The target is a HIT (histidine triad) family protein from Schlegelella aquatica. Its binding site combines a helical face, running from E119 to D133, with strand residues such as L15 and R27 and loops that include A29, D30, P31 and E116.

Target sequence: MRLADCELCLQPGGLPVWEGAAWRIVRVADPSFPAFYRVISRAHHREWTDVPPGERRVGMALVEAVEEALRSLLPESKINLASFGNVVAHVHWHVMARFAWDSHFPQPLWGLAQREADEAHLESLVRLLPALDQAVRQAASQAVASSGA

The starting design, a 93-residue minibinder: SKRKLYMLQFEEDDKLVVLILVEKEDEKGEKSYKITVYVDGNLYKGEGSEKEVLDFVESIDFENISEEVQKKIKKKLKDYIEKKGDEFIYVYK

Co-folded model of the target and the binder:
Amino acid sequence: MRLADCELCLQPGGLPVWEGAAWRIVRVADPSFPAFYRVISRAHHREWTDVPPGERRVGMALVEAVEEALRSLLPESKINLASFGNVVAHVHWHVMARFAWDSHFPQPLWGLAQREADEAHLESLVRLLPALDQAVRQAASQAVASSGA
Amino acid sequence: SKRKLYMLQFEEDDKLVVLILVEKEDEKGEKSYKITVYVDGNLYKGEGSEKEVLDFVESIDFENISEEVQKKIKKKLKDYIEKKGDEFIYVYK
Repeated sequence: MRLADCELCLQPGGLPVWEGAAWRIVRVADPSFPAFYRVISRAHHREWTDVPPGERRVGMALVEAVEEALRSLLPESKINLASFGNVVAHVHWHVMARFAWDSHFPQPLWGLAQREADEAHLESLVRLLPALDQAVRQAASQAVASSGA
Repeated sequence: SKRKLYMLQFEEDDKLVVLILVEKEDEKGEKSYKITVYVDGNLYKGEGSEKEVLDFVESIDFENISEEVQKKIKKKLKDYIEKKGDEFIYVYK
């Protein structure tokens, strides 16, 4: 199902990285947090448990796969996992790498900025984005193959 | 002083392009910019007024990128800088 006024039905929600039968993975354009992914249901579902149980298992396996891909390339990061939906009521999970040097650490992303993020660290992260995206693609494909989906 | 961050990312000819623009506004309301452009493994950095960063983007010779593709990239970057895209509002959705 698609809704005509749902941003995630009308738009990808970020730069496309991977697409499967029930889920897609995109990377969010956030200048403070370059390593920021979303696992988005292809069909419009308002709440997590509106997603059929089989699809939910695949969705969570994809969330786990994205986290593992990020940790393999960014072992110093702290991973954040979250799902909200107050603004866009279409099931999506945020998976992102946080760092002690980022602008908000240890605050949540919606909290007060704590510092200006270190420019050299941000640049290094941007250079790594193609490798991160490829690791995410590989992990996602493997997770789906392993789940029998 | 006020600080705003903007980001644009896209692929052109299968190359990842990332623009990060930092806007600072001094006590008199004067705006200055720092720009970082990533294309295919290379970073290009500039700073100045809006006009100066637009001129900077036009002046870049992107390494190992055809003239036609460079023109497409520069148009997208300059259009974004001029309009600031949609202002990045950090709201968890």

All structures here are models, and the effects on binding are computed estimates that no experiment has tested. Every mutation is in the binder.

## Variant 1

What happens with V to A at position 39, a third-strand residue that makes no lasting contact with the target?

The variant comes out ahead of the starting design in the prediction and becomes the best design so far. A39 also stays clear of the target, so the contacts do not explain the gain.

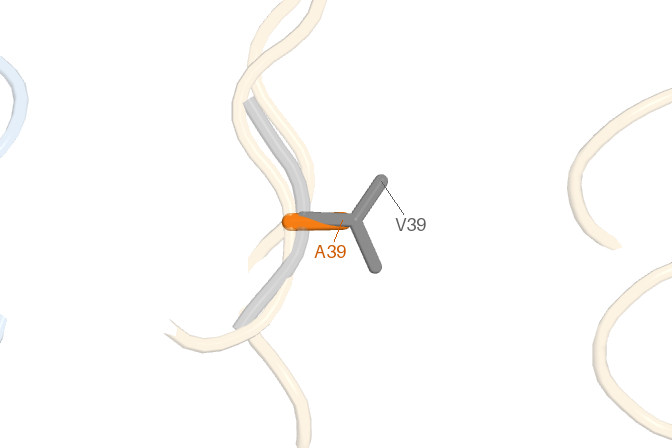
V to A at position 39, with no target residue near enough to draw; close-ups show old side chains in gray, new ones in orange and target residues in blue. The close-ups each come from a single predicted structure, whose polar contacts are dashed; the text follows the consensus of the predictions, so the two can differ.

## Variant 2

M7, in the first strand, rests against target A29, D30 and P31, while loop residue K93 grazes target V87. How do M to I at position 7 and K to R at position 93 fare?

The pair is predicted to be very harmful and is dropped. The model cannot place the binder reliably. Branched isoleucine may fit the target loop less well than flexible methionine, though either mutation could be responsible.

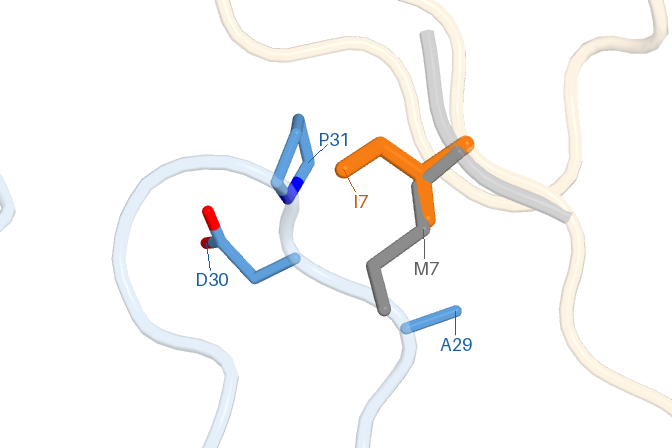
M to I at position 7 beside target A29, D30 and P31, with the variant overlaid on the earlier pose.

## Variant 3

First-strand Y6 only brushes target P31, as loop residue V91 does target R38. What follows from Y to W at position 6 and V to I at position 91?

The variant is about level by the score and is not kept. W6 remains marginal, I91 settles against target F36 and L109, and binder Y92 gains target W110. Extra nonpolar contact here evidently need not bring a predicted gain.

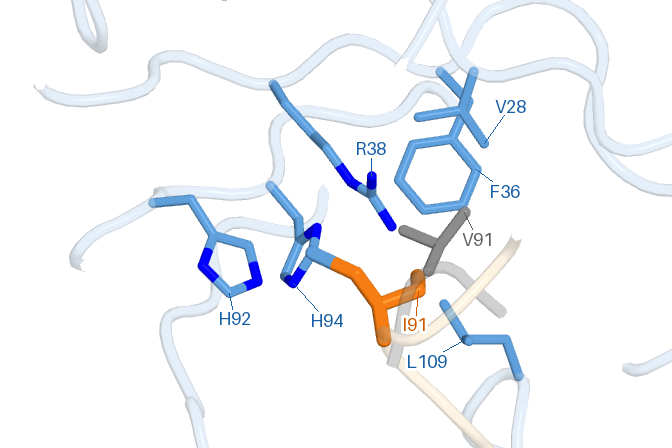
V to I at position 91 near target F36, R38 and L109.

## Variant 4

Consider Q to E at position 9, Y to F at position 38 and Y to D at position 92. First-strand Q9 lies against target L15 and A29 and hydrogen bonds to target R27 and the backbone of R27 and V28. Third-strand Y38 covers target V126, R127 and P130, and loop residue Y92 meets target F36 and L109. What is the effect?

The variant falls far behind in the prediction and is discarded, with no dependable binding arrangement. Glutamate lacks glutamine's side-chain hydrogen bond donor, and aspartate puts charge where a ring met nonpolar residues. Either might contribute.

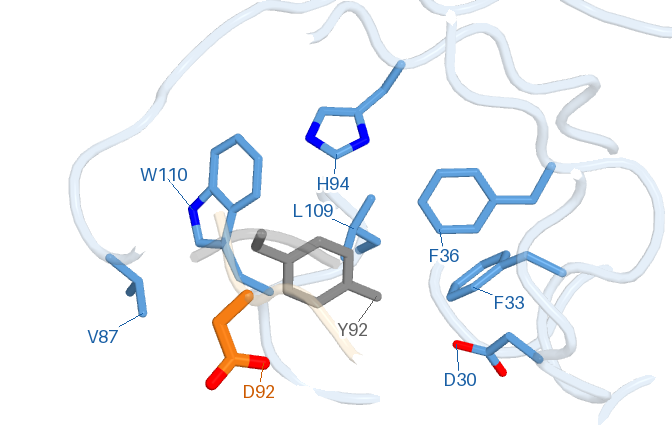
Y to D at position 92 near target D30, F36, L109 and W110.

## Variant 5

First-strand R3 lies along target E116 and forms a salt bridge with it, while V91 skims target R38. Where do R to M at position 3 and V to H at position 91 leave the design?

It is far inferior by the score, so neither is kept. M3 hardly reaches target E116, and H91 leans on target D30. Losing the salt bridge is a plausible cause, though not an isolated one.

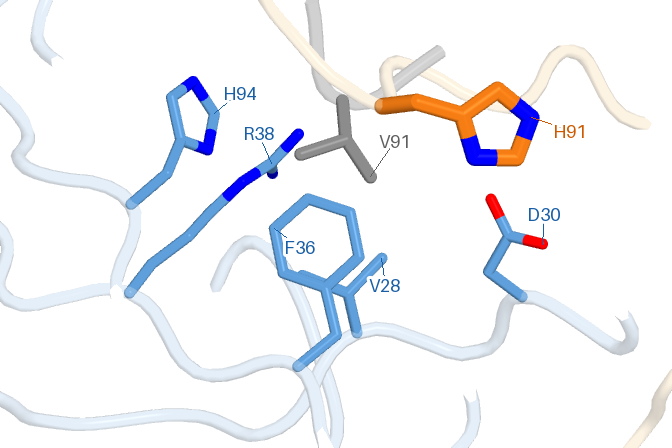
V to H at position 91 near target D30 and R38.

## Variant 6

Q9 hydrogen bonds to target R27, second-strand L16 sits on target P130, and third-strand K34 pairs with target E119. What comes of Q to R at position 9, L to F at position 16 and K to S at position 34?

The set is predicted to be very harmful and is rejected. The binder's placement becomes uncertain. Arginine could repel target R27, phenylalanine may be too bulky, and serine cannot form a salt bridge.

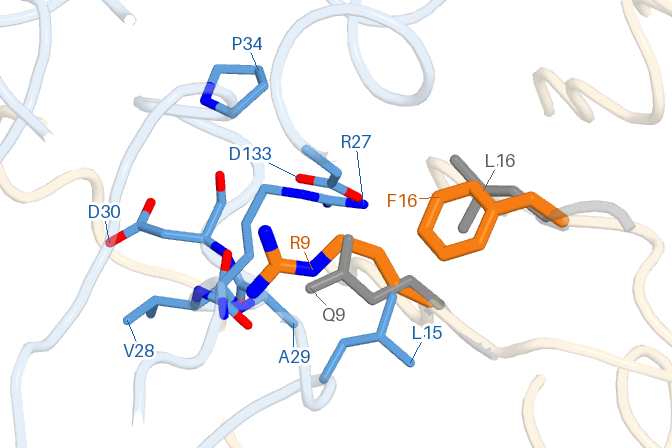
Q to R at position 9 and L to F at position 16 near target L15, R27 and A29, with the variant overlaid on the earlier pose.

## Variant 7

First-strand L5 contacts target P31, and L16 contacts target P130. How does the design respond to L to Q at position 5 and L to M at position 16?

It comes out far behind in the prediction, and both leucines stay. No trustworthy pose emerges. Proline rings offer nonpolar surfaces, which leucine may cover better than polar glutamine or the more flexible methionine.

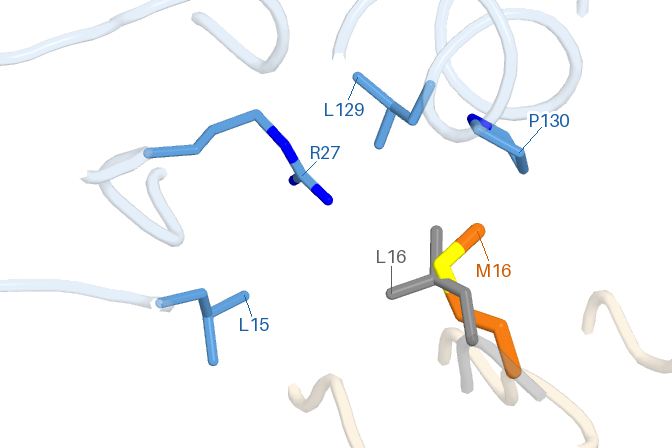
L to M at position 16 near target L129 and P130.

## Variant 8

R3 pairs with target E116, while first-strand F10 and second-strand I20 lightly touch target L15 and V126, respectively. What about R to Q at position 3, F to H at position 10 and I to T at position 20?

By the score this variant is much inferior, and it is set aside. The model finds no convincing fit. The lost charge may matter, as may making two nonpolar strand residues more polar, which could unsettle the binder's fold.

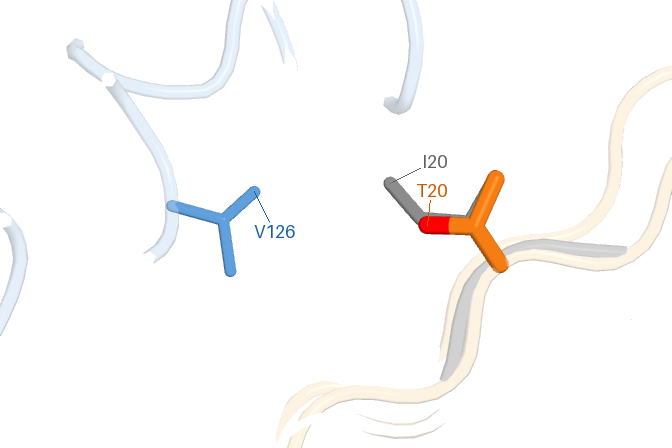
I to T at position 20 beside target V126, with the variant overlaid on the earlier pose.

## Variant 9

K24, in the second strand, has no persistent partner on the target. What does K to R at position 24 do?

It is predicted to be harmless but no real help, and the best design so far stands. R24 forms a salt bridge with target E116. Such a pair may add little if it is exposed to competing water.

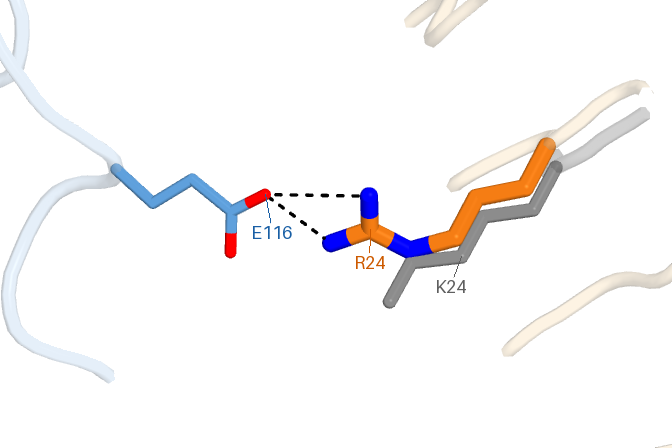
K to R at position 24 beside target E116.

## Variant 10

Take K to R at position 24 with Y to L at position 38 and Y to K at position 92. K24 is unpartnered, Y38 covers target V126, R127 and P130, and Y92 meets target F36 and L109. What is the result?

The combination is predicted to be helpful, and all three mutations enter the best design so far. The binder shifts on the target. R24 bridges to target E116 and E119, L38 keeps target V126 and P130, and K92 lies against target W110. Binder R3 gains a salt bridge to target E119 and a hydrogen bond to the backbone of target A117, while binder V18 reaches target L129.

Since R24 alone changes little, the gain probably needs one or both other mutations, perhaps to seat the binder better against the acidic patch.

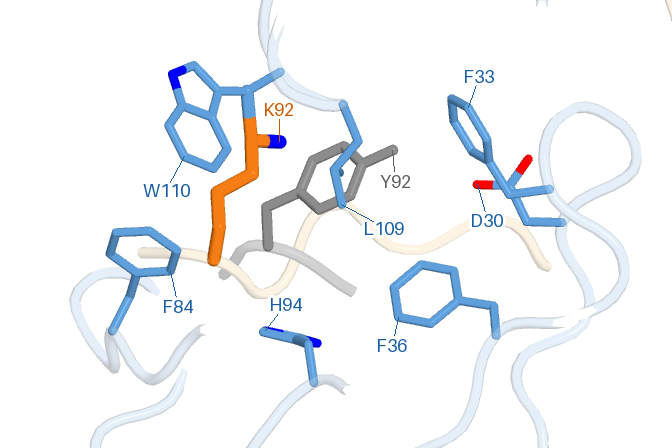
Y to K at position 92 near target F36, L109 and W110.

## Variant 11

L16 rests on target P130 and loop residue F88 on target P31. How do L to D at position 16 and F to Y at position 88 compare?

They come out far behind in the prediction and are dropped. Y88 spreads across target A29, D30 and P31, but D16 loses steady contact. Binder Q9 loses its hydrogen bond to the backbone of target R27, and binder V18 leaves target L129. Short, charged aspartate is probably a poor partner for proline.

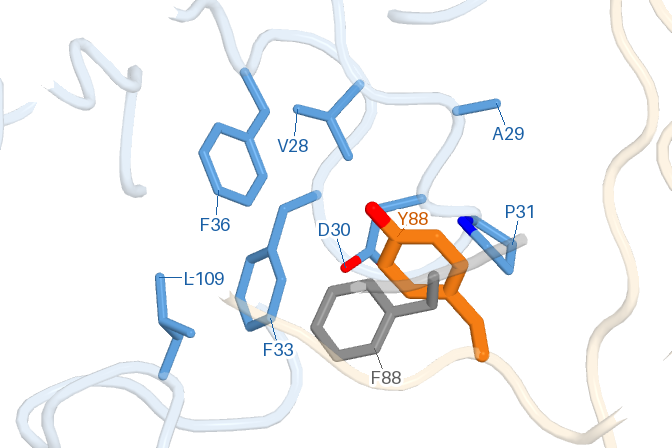
F to Y at position 88 near target A29, D30 and P31.

## Variant 12

R3 now engages target E116, A117 and E119, F88 touches target P31, and K92 touches target W110. What happens with R to K at position 3, F to L at position 88 and K to M at position 92?

The variant is far inferior by the score and is not retained. K3 bridges to both target glutamates but lacks the backbone hydrogen bond, and L88 scarcely meets target P31. M92 nestles among target F84, H94, L109 and W110, yet binder V18 and V22 lose target L129 and E119, respectively. Contacts gained by the binder's tail apparently do not offset losses elsewhere.

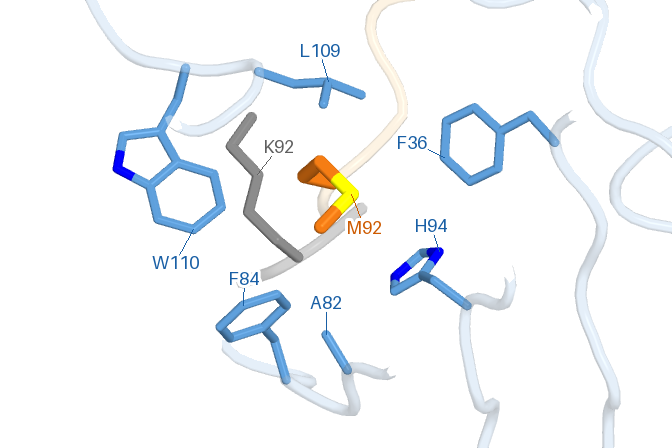
K to M at position 92 among target F84, H94, L109 and W110.

## Variant 13

Second-strand V22 lies against target E119, and K92 against target W110. What is the effect of V to E at position 22 and K to N at position 92?

The pair is predicted to be harmful and is left out. The pose moves, with E22 close to target E116 and N92 only skimming target V28, D30 and R38. Binder R3 loses target A117 and E119, and binder V18 loses target L129. Repulsion between the glutamates is a likely contributor.

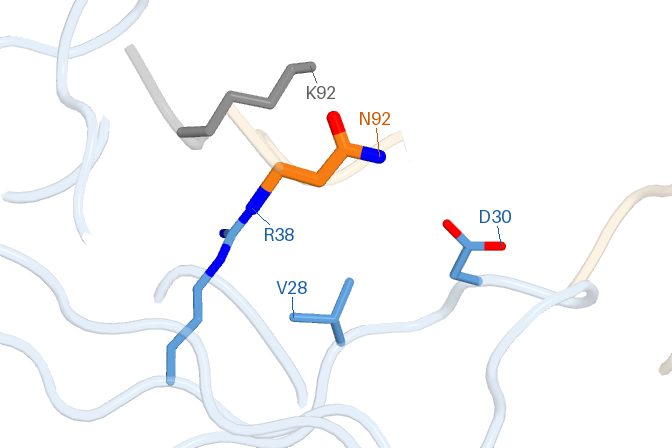
K to N at position 92 near target V28, D30 and R38, with the old binder overlaid on the new pose.

## Variant 14

R24 pairs with target E116 and E119, L38 covers target V126 and P130, and K92 meets target W110. What follows from R to K at position 24, L to F at position 38 and K to Y at position 92?

This variant lands far behind in the prediction and is discarded. K24 has no steady partner, F38 adds target R127, and Y92 touches target V87. The contacts that binder R3 and V18 gained in variant 10 disappear. Restoring two original residues and a ring at position 38 seems to undo that arrangement.

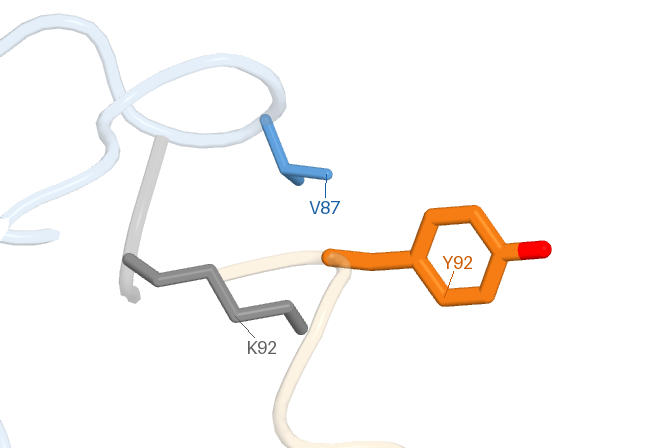
K to Y at position 92 beside target V87, with the old binder overlaid on the new pose.

## Variant 15

M7 spans target A29, D30 and P31, while loop residues E87 and I89 make no lasting target contact. How do M to L at position 7, E to M at position 87 and I to Q at position 89 fare?

They are predicted to be very harmful, and none is kept. M87 and Q89 remain out of contact. L7 misses target D30, and binder Q9 and V18 lose target L15 and L129, respectively. As in variant 2, a branched side chain may fit less well than methionine, though the loop mutations could act indirectly.

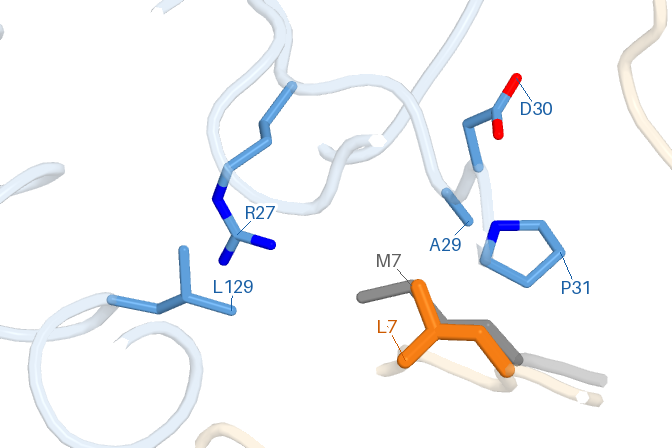
M to L at position 7 near target A29, D30 and P31.

## Variant 16

Consider R to Q at position 3, L to E at position 43 and F to Y at position 88. R3 engages target E116, A117 and E119, fourth-strand L43 lies across target E123 and R127, and F88 meets target P31. How does this compare?

The score ranks it far inferior, so it is rejected. The binder shifts, leaving Q3 and Y88 with only glancing contacts. E43 forms a salt bridge with target R127, but binder K45 ends up near that same positive charge. Binder Q9 loses its bond to the backbone of target R27, and binder V18 loses target L129. The new ion pair seemingly cannot cover these costs.

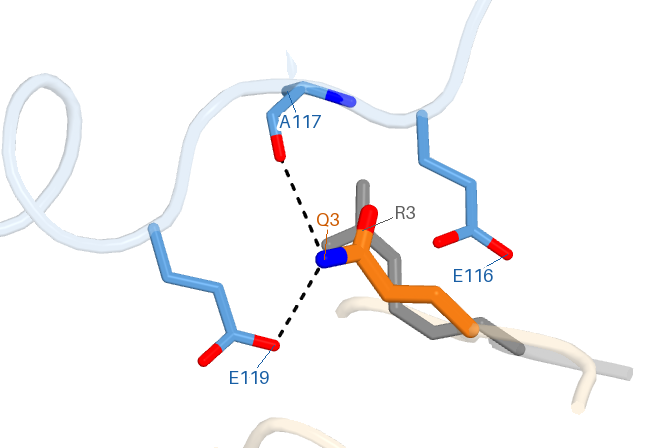
R to Q at position 3 near target E116, A117 and E119.

## Variant 17

Y6 brushes target P31, L16 sits on target P130, and I20 now contacts target P31 and V126. What comes of Y to F at position 6, L to N at position 16 and I to R at position 20?

The variant comes out far behind in the prediction and is dropped. The model cannot settle on a binding position. Polar asparagine and charged arginine probably suit these nonpolar surfaces poorly.

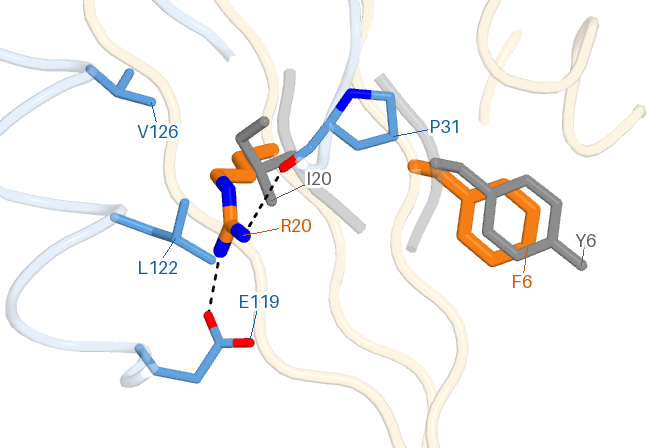
I to R at position 20 and Y to F at position 6 near target P31, L122 and V126.

## Variant 18

First-strand E11 grazes target L15 and R137, and I20 contacts target P31 and V126. What happens with E to L at position 11 and I to L at position 20?

The variant is superior by the score, and both mutations are kept. L11 still only brushes target L15, L20 moves onto target L122, and binder M7 gains target P34. Leucine branches farther from the backbone than isoleucine and may fit the helix better, but the two mutations are not separated.

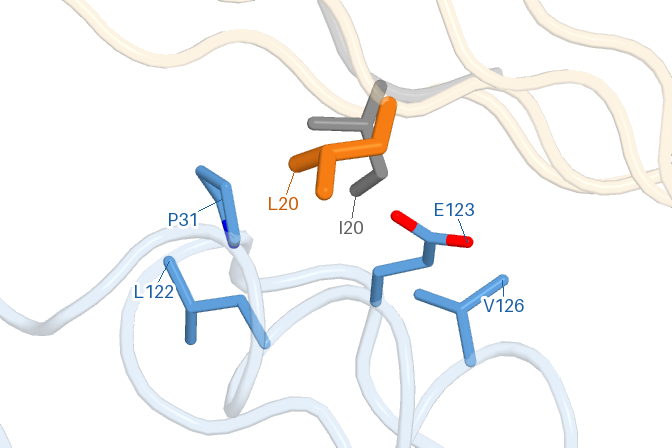
I to L at position 20 near target P31, L122 and V126.

## What this target wants from a binder

Variant 18 is the best design overall, far ahead of the start in the prediction and with a confidently modeled interface. It carries L11, L20, R24, L38, A39 and K92.

Final sequence: SKRKLYMLQFLEDDKLVVLLLVEREDEKGEKSYKITVLADGNLYKGEGSEKEVLDFVESIDFENISEEVQKKIKKKLKDYIEKKGDEFIYVKK

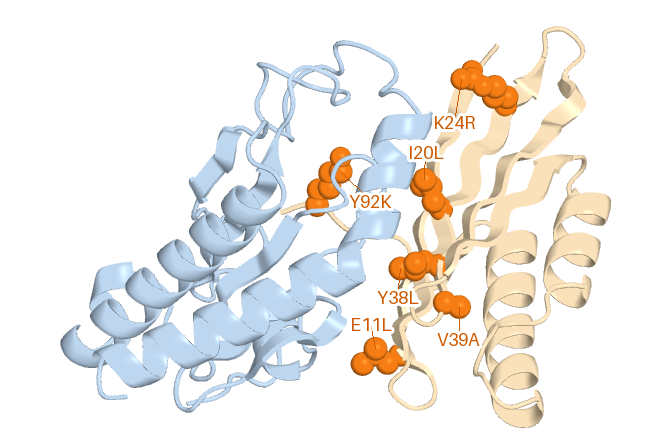
The final complex, with the target in pale blue, the binder in pale orange and side chains that differ from the start as orange spheres.

The predictions favor a nonpolar binder sheet against the target helix: L16 and L38 on target P130, V18 on target V126 and L129, L20 on target L122, and L43 across target E123 and R127. On the target's A29 to P34 loop they favor binder L5 and unbranched M7, with the neutral amide of Q9 hydrogen bonding to target R27. Binder Y90 adds a hydrogen bond to target R38.

The target's acidic residues appear to suit positive partners: binder R3, R24 and K34 around target E116 and E119, and binder K45 at target E123. Every variant replacing R3 falls far behind, even with lysine, as does every variant replacing M7, Q9 or L16. All of these carry other mutations, so the individual preferences remain inferences.

The predictions argue against polar residues at binder positions 16 and 20, negative charge near target E116, and extra contacts in the binder's tail that come with losses along its strands.